The target was the phosphocarrier protein HPr from an Actinomycetota bacterium.

Target sequence: MIRKEVTIRVAEGLHARPAAEFVRLCAESGVEVLVRKSDGKSASGSSILGVLTLGLRKGDVVVIEAPDSAEALVDALVSLIG

Starting antibody Fv, numbered sequentially along each chain: VH: EVQLQESGPSLVKPSQTLSLTCSVTGDSITLGYWSWIRKFPGNKLEYMGYILIFDSTYYHPSLKSRISITRDTSKNQYYLQLNSVTTEDTATYYCARGMPQYWGQGTSVTVSS VL: DIVLTQSPATLSVTPGDSVSLSCRASQSVRKYLHWYQQKSHESPRLLIKYASTSMSGIPSRFSGSGSGTDFTLSINSVETEDFGMYFCQQDESSPQTFGGGTKLEIK

In silico complex, binder last:
Amino acid sequence: MIRKEVTIRVAEGLHARPAAEFVRLCAESGVEVLVRKSDGKSASGSSILGVLTLGLRKGDVVVIEAPDSAEALVDALVSLIG
Amino acid sequence: EVQLQESGPSLVKPSQTLSLTCSVTGDSITLGYWSWIRKFPGNKLEYMGYILIFDSTYYHPSLKSRISITRDTSKNQYYLQLNSVTTEDTATYYCARGMPQYWGQGTSVTVSS
Amino acid sequence: DIVLTQSPATLSVTPGDSVSLSCRASQSVRKYLHWYQQKSHESPRLLIKYASTSMSGIPSRFSGSGSGTDFTLSINSVETEDFGMYFCQQDESSPQTFGGGTKLEIK
């Protein structure tokens, strides 16, 4: 299991275009990616509704969790939002 | 619908570089998983690697020293380069999207002198 | 590398039979096990993801089960269009690996 912490730096937060791009990468990956807020709430990275419901804004810190095989994906996701 | 089509030589000599192109229609390659998979004689499949947004790449460890996967988003194409091939690289090569979910037709490559 | 062992290597059946194809992993892959079908002269087709989740458009006679190291693809009442190769794949651990396949053929 790989876990990487990222501070969201995109102006939109994890909404609109960044959220759609994030969800598509996760949905195509063959693994489940989990997005976890500091308050313990989480959503599947493949669920646009789940991701949007987290309400993540610029400056929020999240942990992206995925199987060890998904390191390149997690690095791309961190770069997409951080 | 998304379609992937491999192209390149069907015969490559040992020690040369195998270069293949995947042409994608029906969606942009800017986002998504864009992979290369090969099937050896005897039905053995090998996941060679993939490229993502920001040119993030993954390569199979046994190939890492001689494989390169690149893309050209303006042409909606991505590429496989495999250096220093041997007869053991003879296989059908597939480009694929996703885990993979969408596969190209495959292209047969023989490495022989 | 995680080795996936598929058995049997060949399964000869009559249309209408129900069959189970086995995939065993050398170490736990949790649920990150996927099943593909490849018919003669065709590209592989994803049937089942995450051990048991059927892809859209896959006939209901296909189902997957298992977790950890032992996985099964079940085909209830095989149809003539089902003959071909079946592969399992894991992507829990790098490198991603495939099983050696099971050939489903007409008896």

All structures and effects on binding described here were computed, and none was tested by experiment.

The first candidate changed VH phenylalanine 54 to tyrosine and VL serine 94 to glycine. With these mutations present, predicted binding appeared weaker than that of the starting design. VH Phe54, in CDR-H2, had rested against Ser79 and Leu80 on a target helix, while VL Ser94, in CDR-L3, had only grazed target Ser69. The candidate could not be placed reliably on the target, so its new contacts were unknown, and the pair alone could not show which mutation mattered. The starting design remained the current lead.

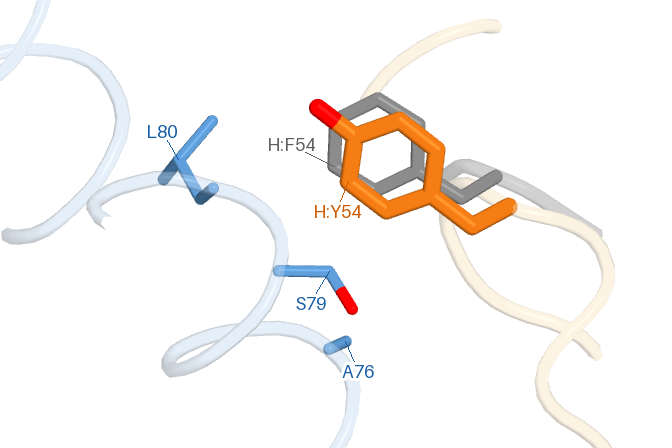
VH phenylalanine 54 to tyrosine, with the old side chain in gray, the new one in orange and target Ala76, Ser79 and Leu80 in blue. In every panel, a dashed line is a polar contact in that particular model; the text follows the consensus of the predictions, so the two can differ.

For VH serine 56 to aspartate together with VL tyrosine 50 to proline, predicted binding went down. VH Ser56 had made a hydrogen bond to the backbone of target Ala72. VL Tyr50 had covered Gly30, Val31 and Glu32 in a target loop and bonded to the backbone of that valine. No dependable complex emerged. Proline removes the ring and hydroxyl and restricts the backbone, while aspartate adds charge near an acidic surface, so either could have been responsible.

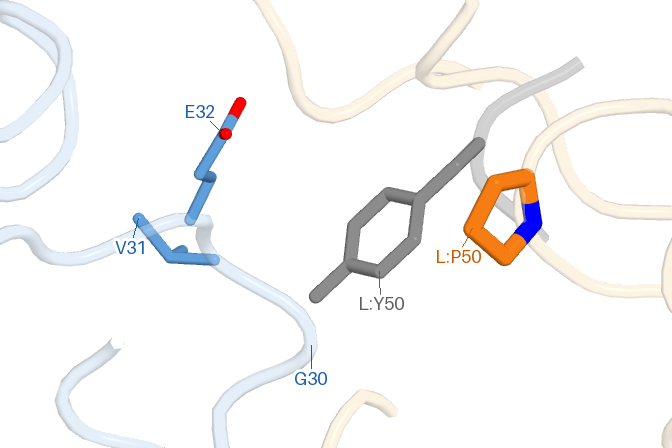
VL tyrosine 50 to proline, shown with target Gly30, Val31 and Glu32.

The next candidate combined VH phenylalanine 54 to leucine with VL tyrosine 32 to leucine. The prediction was reduced binding. VL Tyr32, in CDR-L1, had lain against target Val31, Glu32 and Pro67, and VH Phe54 against target Ser79 and Leu80. Leucine is hydrophobic but lacks the broad, flat face of a ring. Packing may have suffered at either site, although the model was too uncertain to show it.

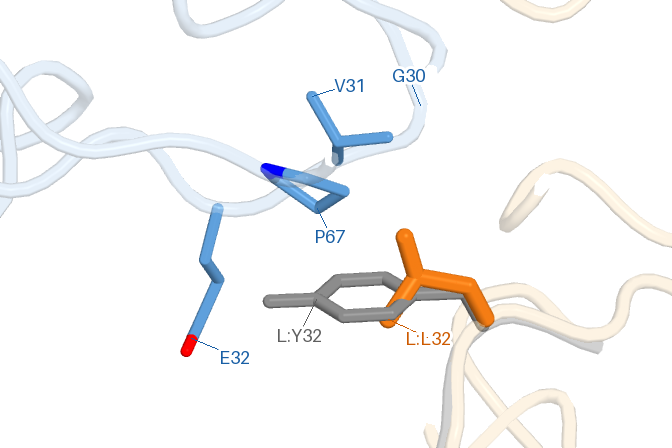
VL tyrosine 32 to leucine, overlaid on the earlier design's pose beside target Gly30, Val31, Glu32 and Pro67.

With VH tyrosine 33 changed to asparagine and VH threonine 57 to leucine, modeled binding appeared diminished. VH Tyr33, in CDR-H1, had spanned two target helices, touching Glu28 and Ser29 on one and Leu73 on the other. VH Thr57 had hardly reached target Ala72. Neither replacement could be located with confidence. Loss of the bridging ring seemed the likelier cause, but the mutations were not tested separately.

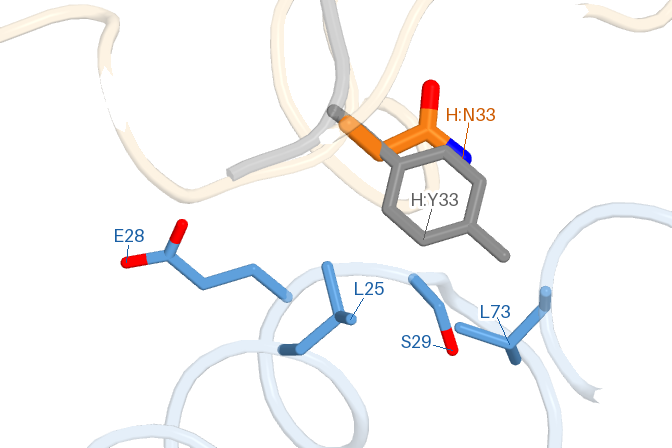
VH tyrosine 33 to asparagine, among target Leu25, Glu28, Ser29 and Leu73.

For VH glycine 32 to glutamate, computed binding fell. The glycine had made only glancing contact with target Leu25 and Glu28, and the candidate had no trustworthy bound structure. Light contact at a glycine need not mean there is room for a side chain. Glutamate may have crowded the helix, repelled target Glu28 or altered the shape of CDR-H1.

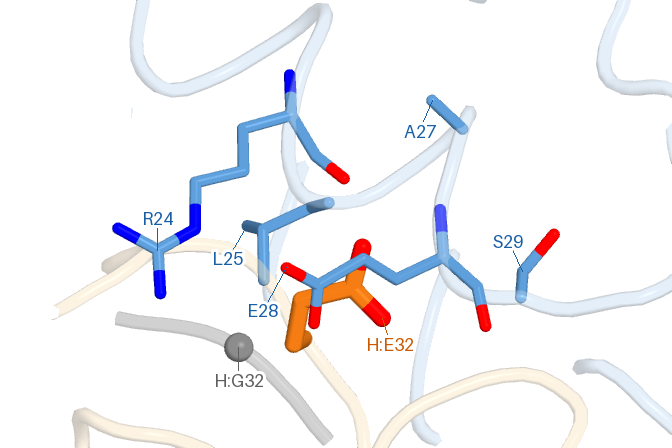
VH glycine 32 to glutamate, overlaid on the earlier design's pose beside target Arg24, Leu25, Ala27, Glu28 and Ser29.

VL serine 94 to glycine was then examined alone, and the prediction was weaker binding. The serine had merely brushed target Ser69, and the glycine candidate's placement was unreliable, so contacts did not explain the result. Added flexibility in CDR-L3 was one possibility. This mutation could by itself have accounted for the first candidate's decline.

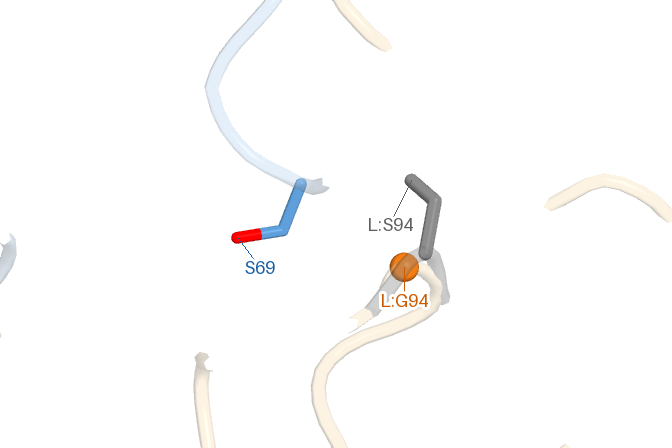
VL serine 94 to glycine, next to target Ser69.

With VH phenylalanine 54 to leucine as the only mutation, predicted binding appeared reduced. The ring's contacts with target Ser79 and Leu80 gave way to a complex that could not be modeled convincingly. Because this candidate isolated the change, it suggested that hydrophobicity alone was insufficient here, and that the reach or flatness of an aromatic ring mattered.

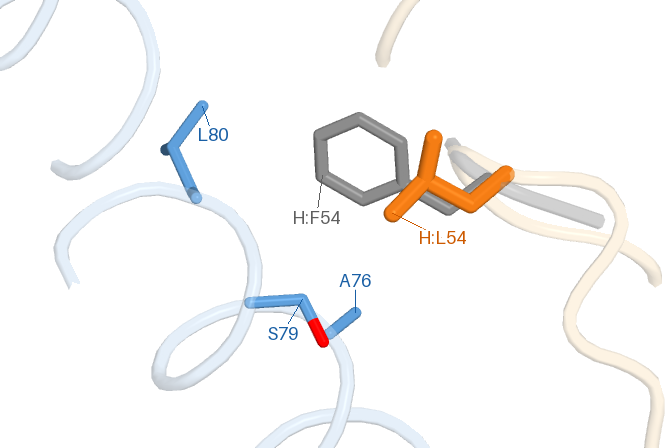
VH phenylalanine 54 to leucine, shown with target Ala76, Ser79 and Leu80.

For VH arginine 97 to asparagine, expected binding went down. This CDR-H3 arginine had formed a salt bridge with target Glu28 while sitting close to the like charge of target Arg24. Short, neutral asparagine would remove both the attraction and the repulsion. Its position remained uncertain, but the outcome suggested that the salt bridge was worth more than the repulsion cost.

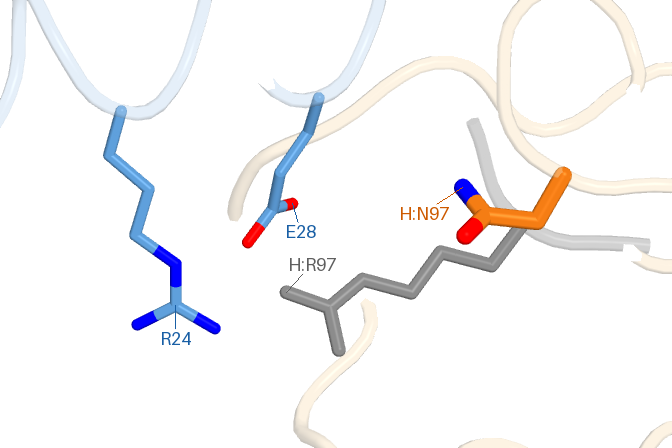
VH arginine 97 to asparagine, near target Arg24 and Glu28.

Another candidate paired VH leucine 31 to arginine with VH tyrosine 33 to phenylalanine. The calculation pointed to reduced binding. VH Leu31 had nestled against target Glu21, Arg24 and Leu25, with a backbone hydrogen bond to that arginine, and VH Tyr33 had contacted target Glu28, Ser29 and Leu73. No reliable arrangement was found for the new residues. A positive charge beside target Arg24 was a plausible liability, though the pair did not isolate it.

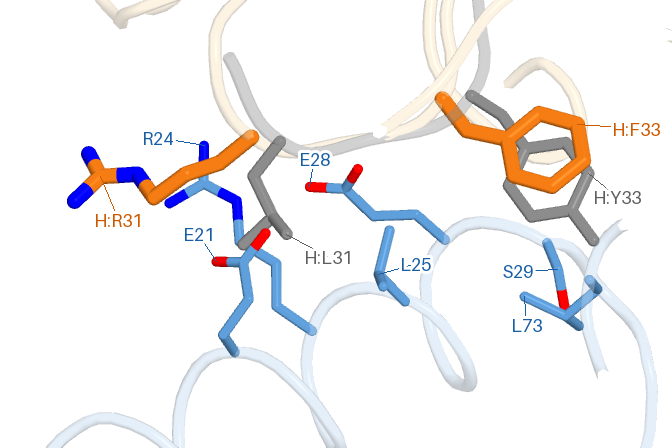
VH tyrosine 33 to phenylalanine and VH leucine 31 to arginine, with target Glu21, Arg24, Leu25, Glu28, Ser29 and Leu73.

With VH leucine 52 changed to tyrosine and VL arginine 30 to tyrosine, binding appeared diminished in the prediction. VH Leu52 had fitted against target Leu73 and Ala76, whereas VL Arg30 had only skimmed target Met1 and Pro67. The candidate's contacts could not be assigned, but a tyrosine may have been too bulky for the space against the helix. The starting design was still the current lead.

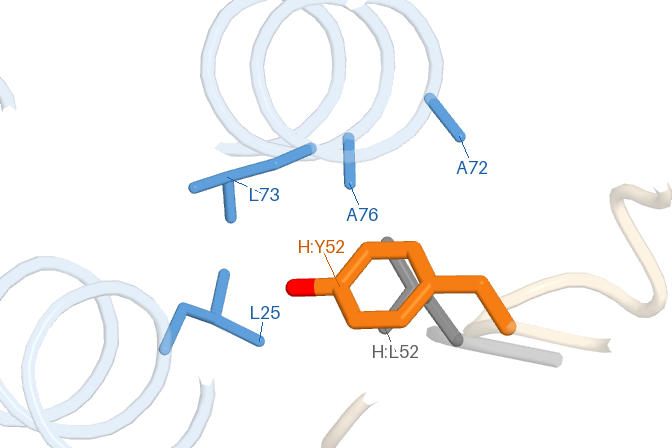
VH leucine 52 to tyrosine, among target Leu25, Ala72, Leu73 and Ala76.

For VL aspartate 91 to serine, predicted binding went up sharply. In CDR-L3, the aspartate had pressed against target Val31 and made a backbone hydrogen bond to target Ser69. The serine instead bonded to the backbone of target Gly30. Elsewhere in this model, VL Lys31 lost its packing against target Glu32, and VL Tyr50 lost its packing and hydrogen bond with target Val31.

A large gain despite those losses suggested that the aspartate itself had been costly. A carboxylate is hard to strip of water, and this one faced a region containing target Glu28, Glu32 and Asp68. The candidate became the current lead, carrying VL Ser91 forward.

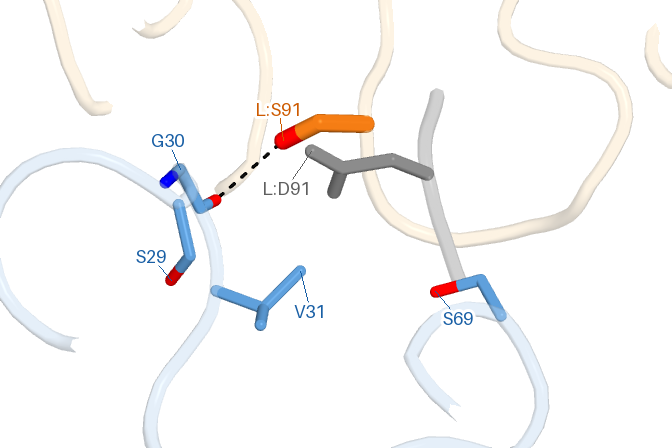
VL aspartate 91 to serine, shown with target Ser29, Gly30, Val31 and Ser69.

On that background came VH tyrosine 33 to phenylalanine and VH isoleucine 53 to leucine. The prediction was enhanced binding. VH Phe33 kept the contacts with target Glu28, Ser29 and Leu73, so the hydroxyl seemed dispensable. VH Ile53 had lightly touched target Leu25, Ala76 and Leu80, and the leucine brushed only the last two. These small differences did not explain the gain, and neither mutation could be credited alone. Both were kept in the current lead.

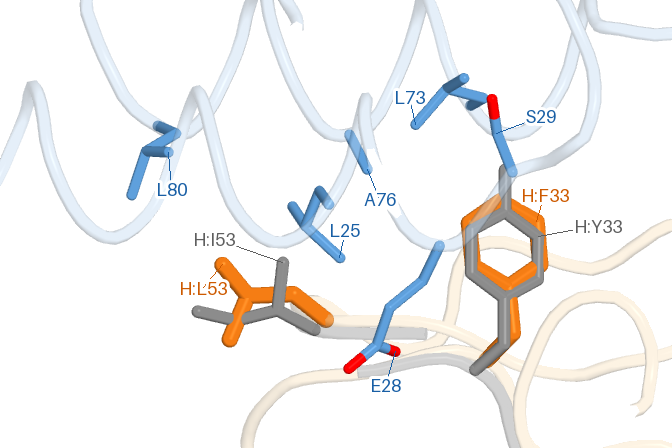
VH tyrosine 33 to phenylalanine and VH isoleucine 53 to leucine, with target Leu25, Glu28, Ser29, Leu73, Ala76 and Leu80.

With VH leucine 52 changed to phenylalanine, modeled binding appeared greatly diminished. The leucine had sat against the target helix around Ala76, whereas the phenylalanine candidate had no credible placement and was dropped. Together with the earlier tyrosine at this position, the result suggested a snug space that accepted a branched aliphatic side chain but not a larger, rigid ring.

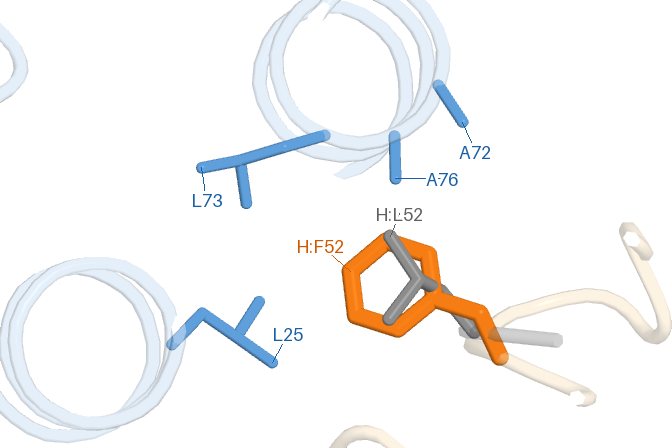
VH leucine 52 to phenylalanine, among target Leu25, Ala72, Leu73 and Ala76.

For VH phenylalanine 54 to tyrosine on its own, predicted binding stayed about the same. Tyrosine lay against target Ser79 and Leu80 just as phenylalanine had. Set beside the earlier leucine result, this implied that the ring did the work and that a hydroxyl was tolerated, at least on this background. The current lead kept VH Phe54.

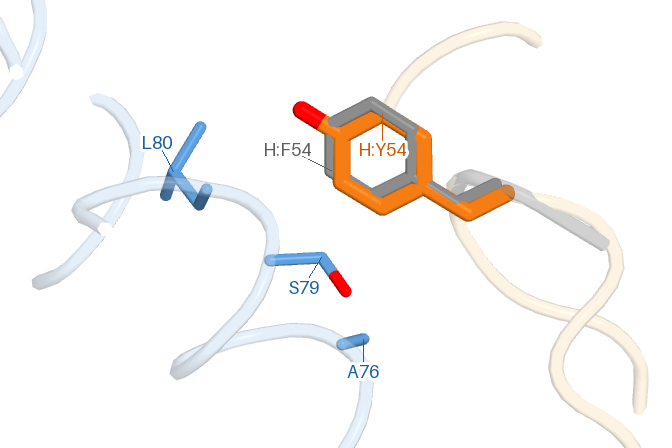
VH phenylalanine 54 to tyrosine, beside target Ala76, Ser79 and Leu80.

VH aspartate 27 to asparagine was examined together with VL tyrosine 50 to lysine. The computed verdict was reduced binding. VH Asp27 had formed a salt bridge with target Arg24, which the asparagine scarcely touched. VL Lys50 gained a salt bridge with target Glu32 but gave up the tyrosine's packing against target Gly30. The new ion pair apparently did not repay the combined losses, perhaps because VL Lys31 already paired with that glutamate. Neither mutation was kept.

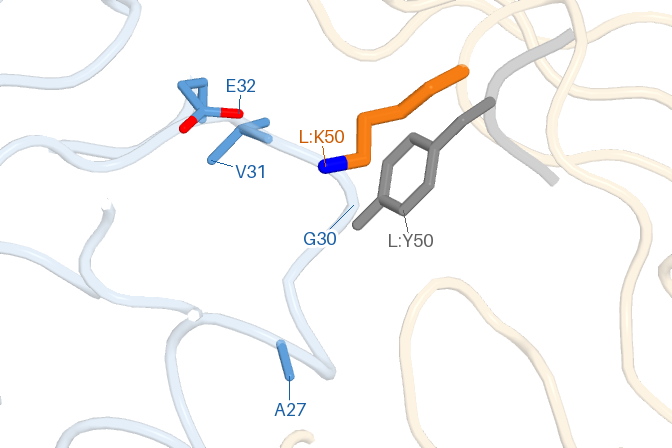
VL tyrosine 50 to lysine, shown with target Ala27, Gly30, Val31 and Glu32.

With VH serine 56 changed to threonine, predicted binding appeared enhanced. The serine had made a hydrogen bond to the backbone of target Ala72, and the threonine packed against that residue instead. Its extra methyl group probably suited the small hydrophobic alanine, offering a contact that the aspartate tried earlier would have been poorly equipped to make. VH Thr56 joined the current lead.

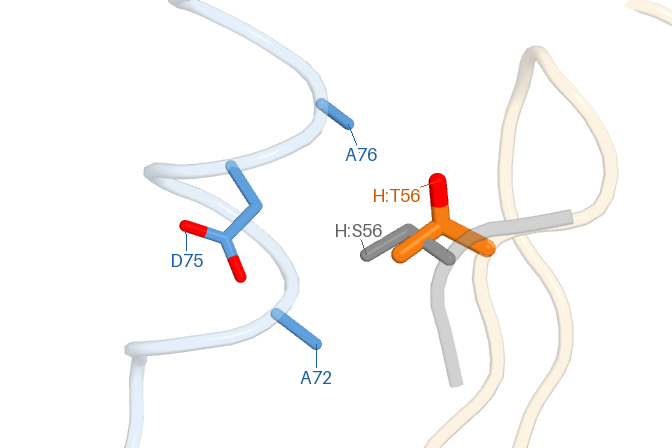
VH serine 56 to threonine, near target Ala72, Asp75 and Ala76.

For VL serine 91 to leucine, computed binding held roughly steady. Leucine exchanged the hydrogen bond to the backbone of target Gly30 for packing against target Gly30 and Val31. It retained a backbone hydrogen bond to target Ser69, which the serine also made in the current lead. Elsewhere, VH Phe33 gained a backbone hydrogen bond to target Glu28, VL His34 bonded to the backbone of target Gly30, and VH Leu52 lost its packing against target Ala72.

That two such different neutral residues performed alike supported the idea that removing the aspartate's charge had been the important step. VL Ser91 was retained.

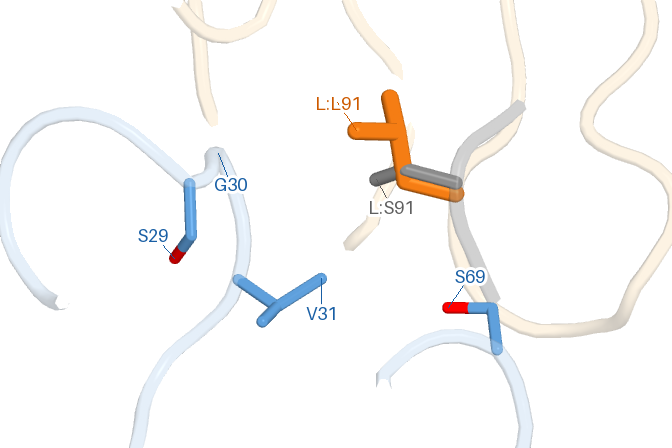
VL serine 91 to leucine, among target Ser29, Gly30, Val31 and Ser69.

The best design overall carried VH tyrosine 33 to phenylalanine, VH isoleucine 53 to leucine, VH serine 56 to threonine and VL aspartate 91 to serine. It was predicted to bind far better than the starting design, and its interface was modeled with confidence.

Final sequence: VH: EVQLQESGPSLVKPSQTLSLTCSVTGDSITLGFWSWIRKFPGNKLEYMGYILLFDTTYYHPSLKSRISITRDTSKNQYYLQLNSVTTEDTATYYCARGMPQYWGQGTSVTVSS VL: DIVLTQSPATLSVTPGDSVSLSCRASQSVRKYLHWYQQKSHESPRLLIKYASTSMSGIPSRFSGSGSGTDFTLSINSVETEDFGMYFCQQSESSPQTFGGGTKLEIK

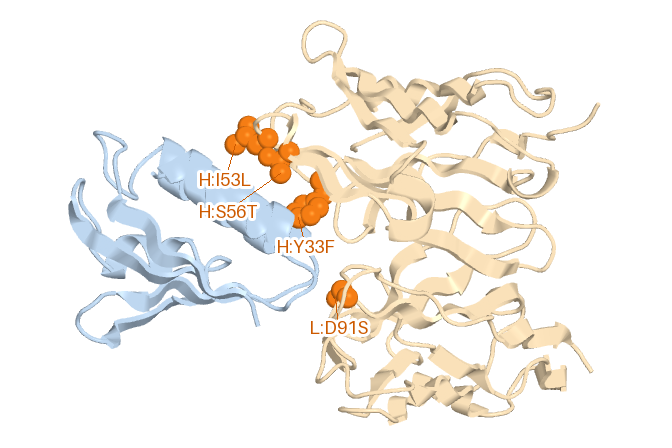
The whole final complex, with the target in pale blue, the binder in pale orange and the side chains that differ from the start as orange spheres.

Against the target's helices, the predictions favored hydrophobic side chains matched in shape to each site. VH Leu31 covered target Glu21, Arg24 and Leu25, and a ring at VH position 33 bridged target Glu28, Ser29 and Leu73. In CDR-H2, they favored leucine at position 52 against target Ala72 and Ala76, phenylalanine or tyrosine at 54 against target Ser79 and Leu80, and threonine at 56 against target Ala72. The best design also kept salt bridges from VH Asp27 to target Arg24 and from VH Arg97 to target Glu28.

Along the target loop from Gly30 to Glu32, the predictions most clearly favored an uncharged residue at VL position 91, either serine or leucine. VL Tyr32 and VL Tyr50 seemed worth keeping, although each was replaced only alongside another mutation. VL Lys31, VL Glu92, VH Tyr50 and VH Met99 also made contacts in the final interface but were never varied.

The choices to avoid, by these predictions, were aspartate at VL 91, an aromatic ring at VH 52, leucine at VH 54, glutamate at VH 32, asparagine at VH 97 and glycine at VL 94.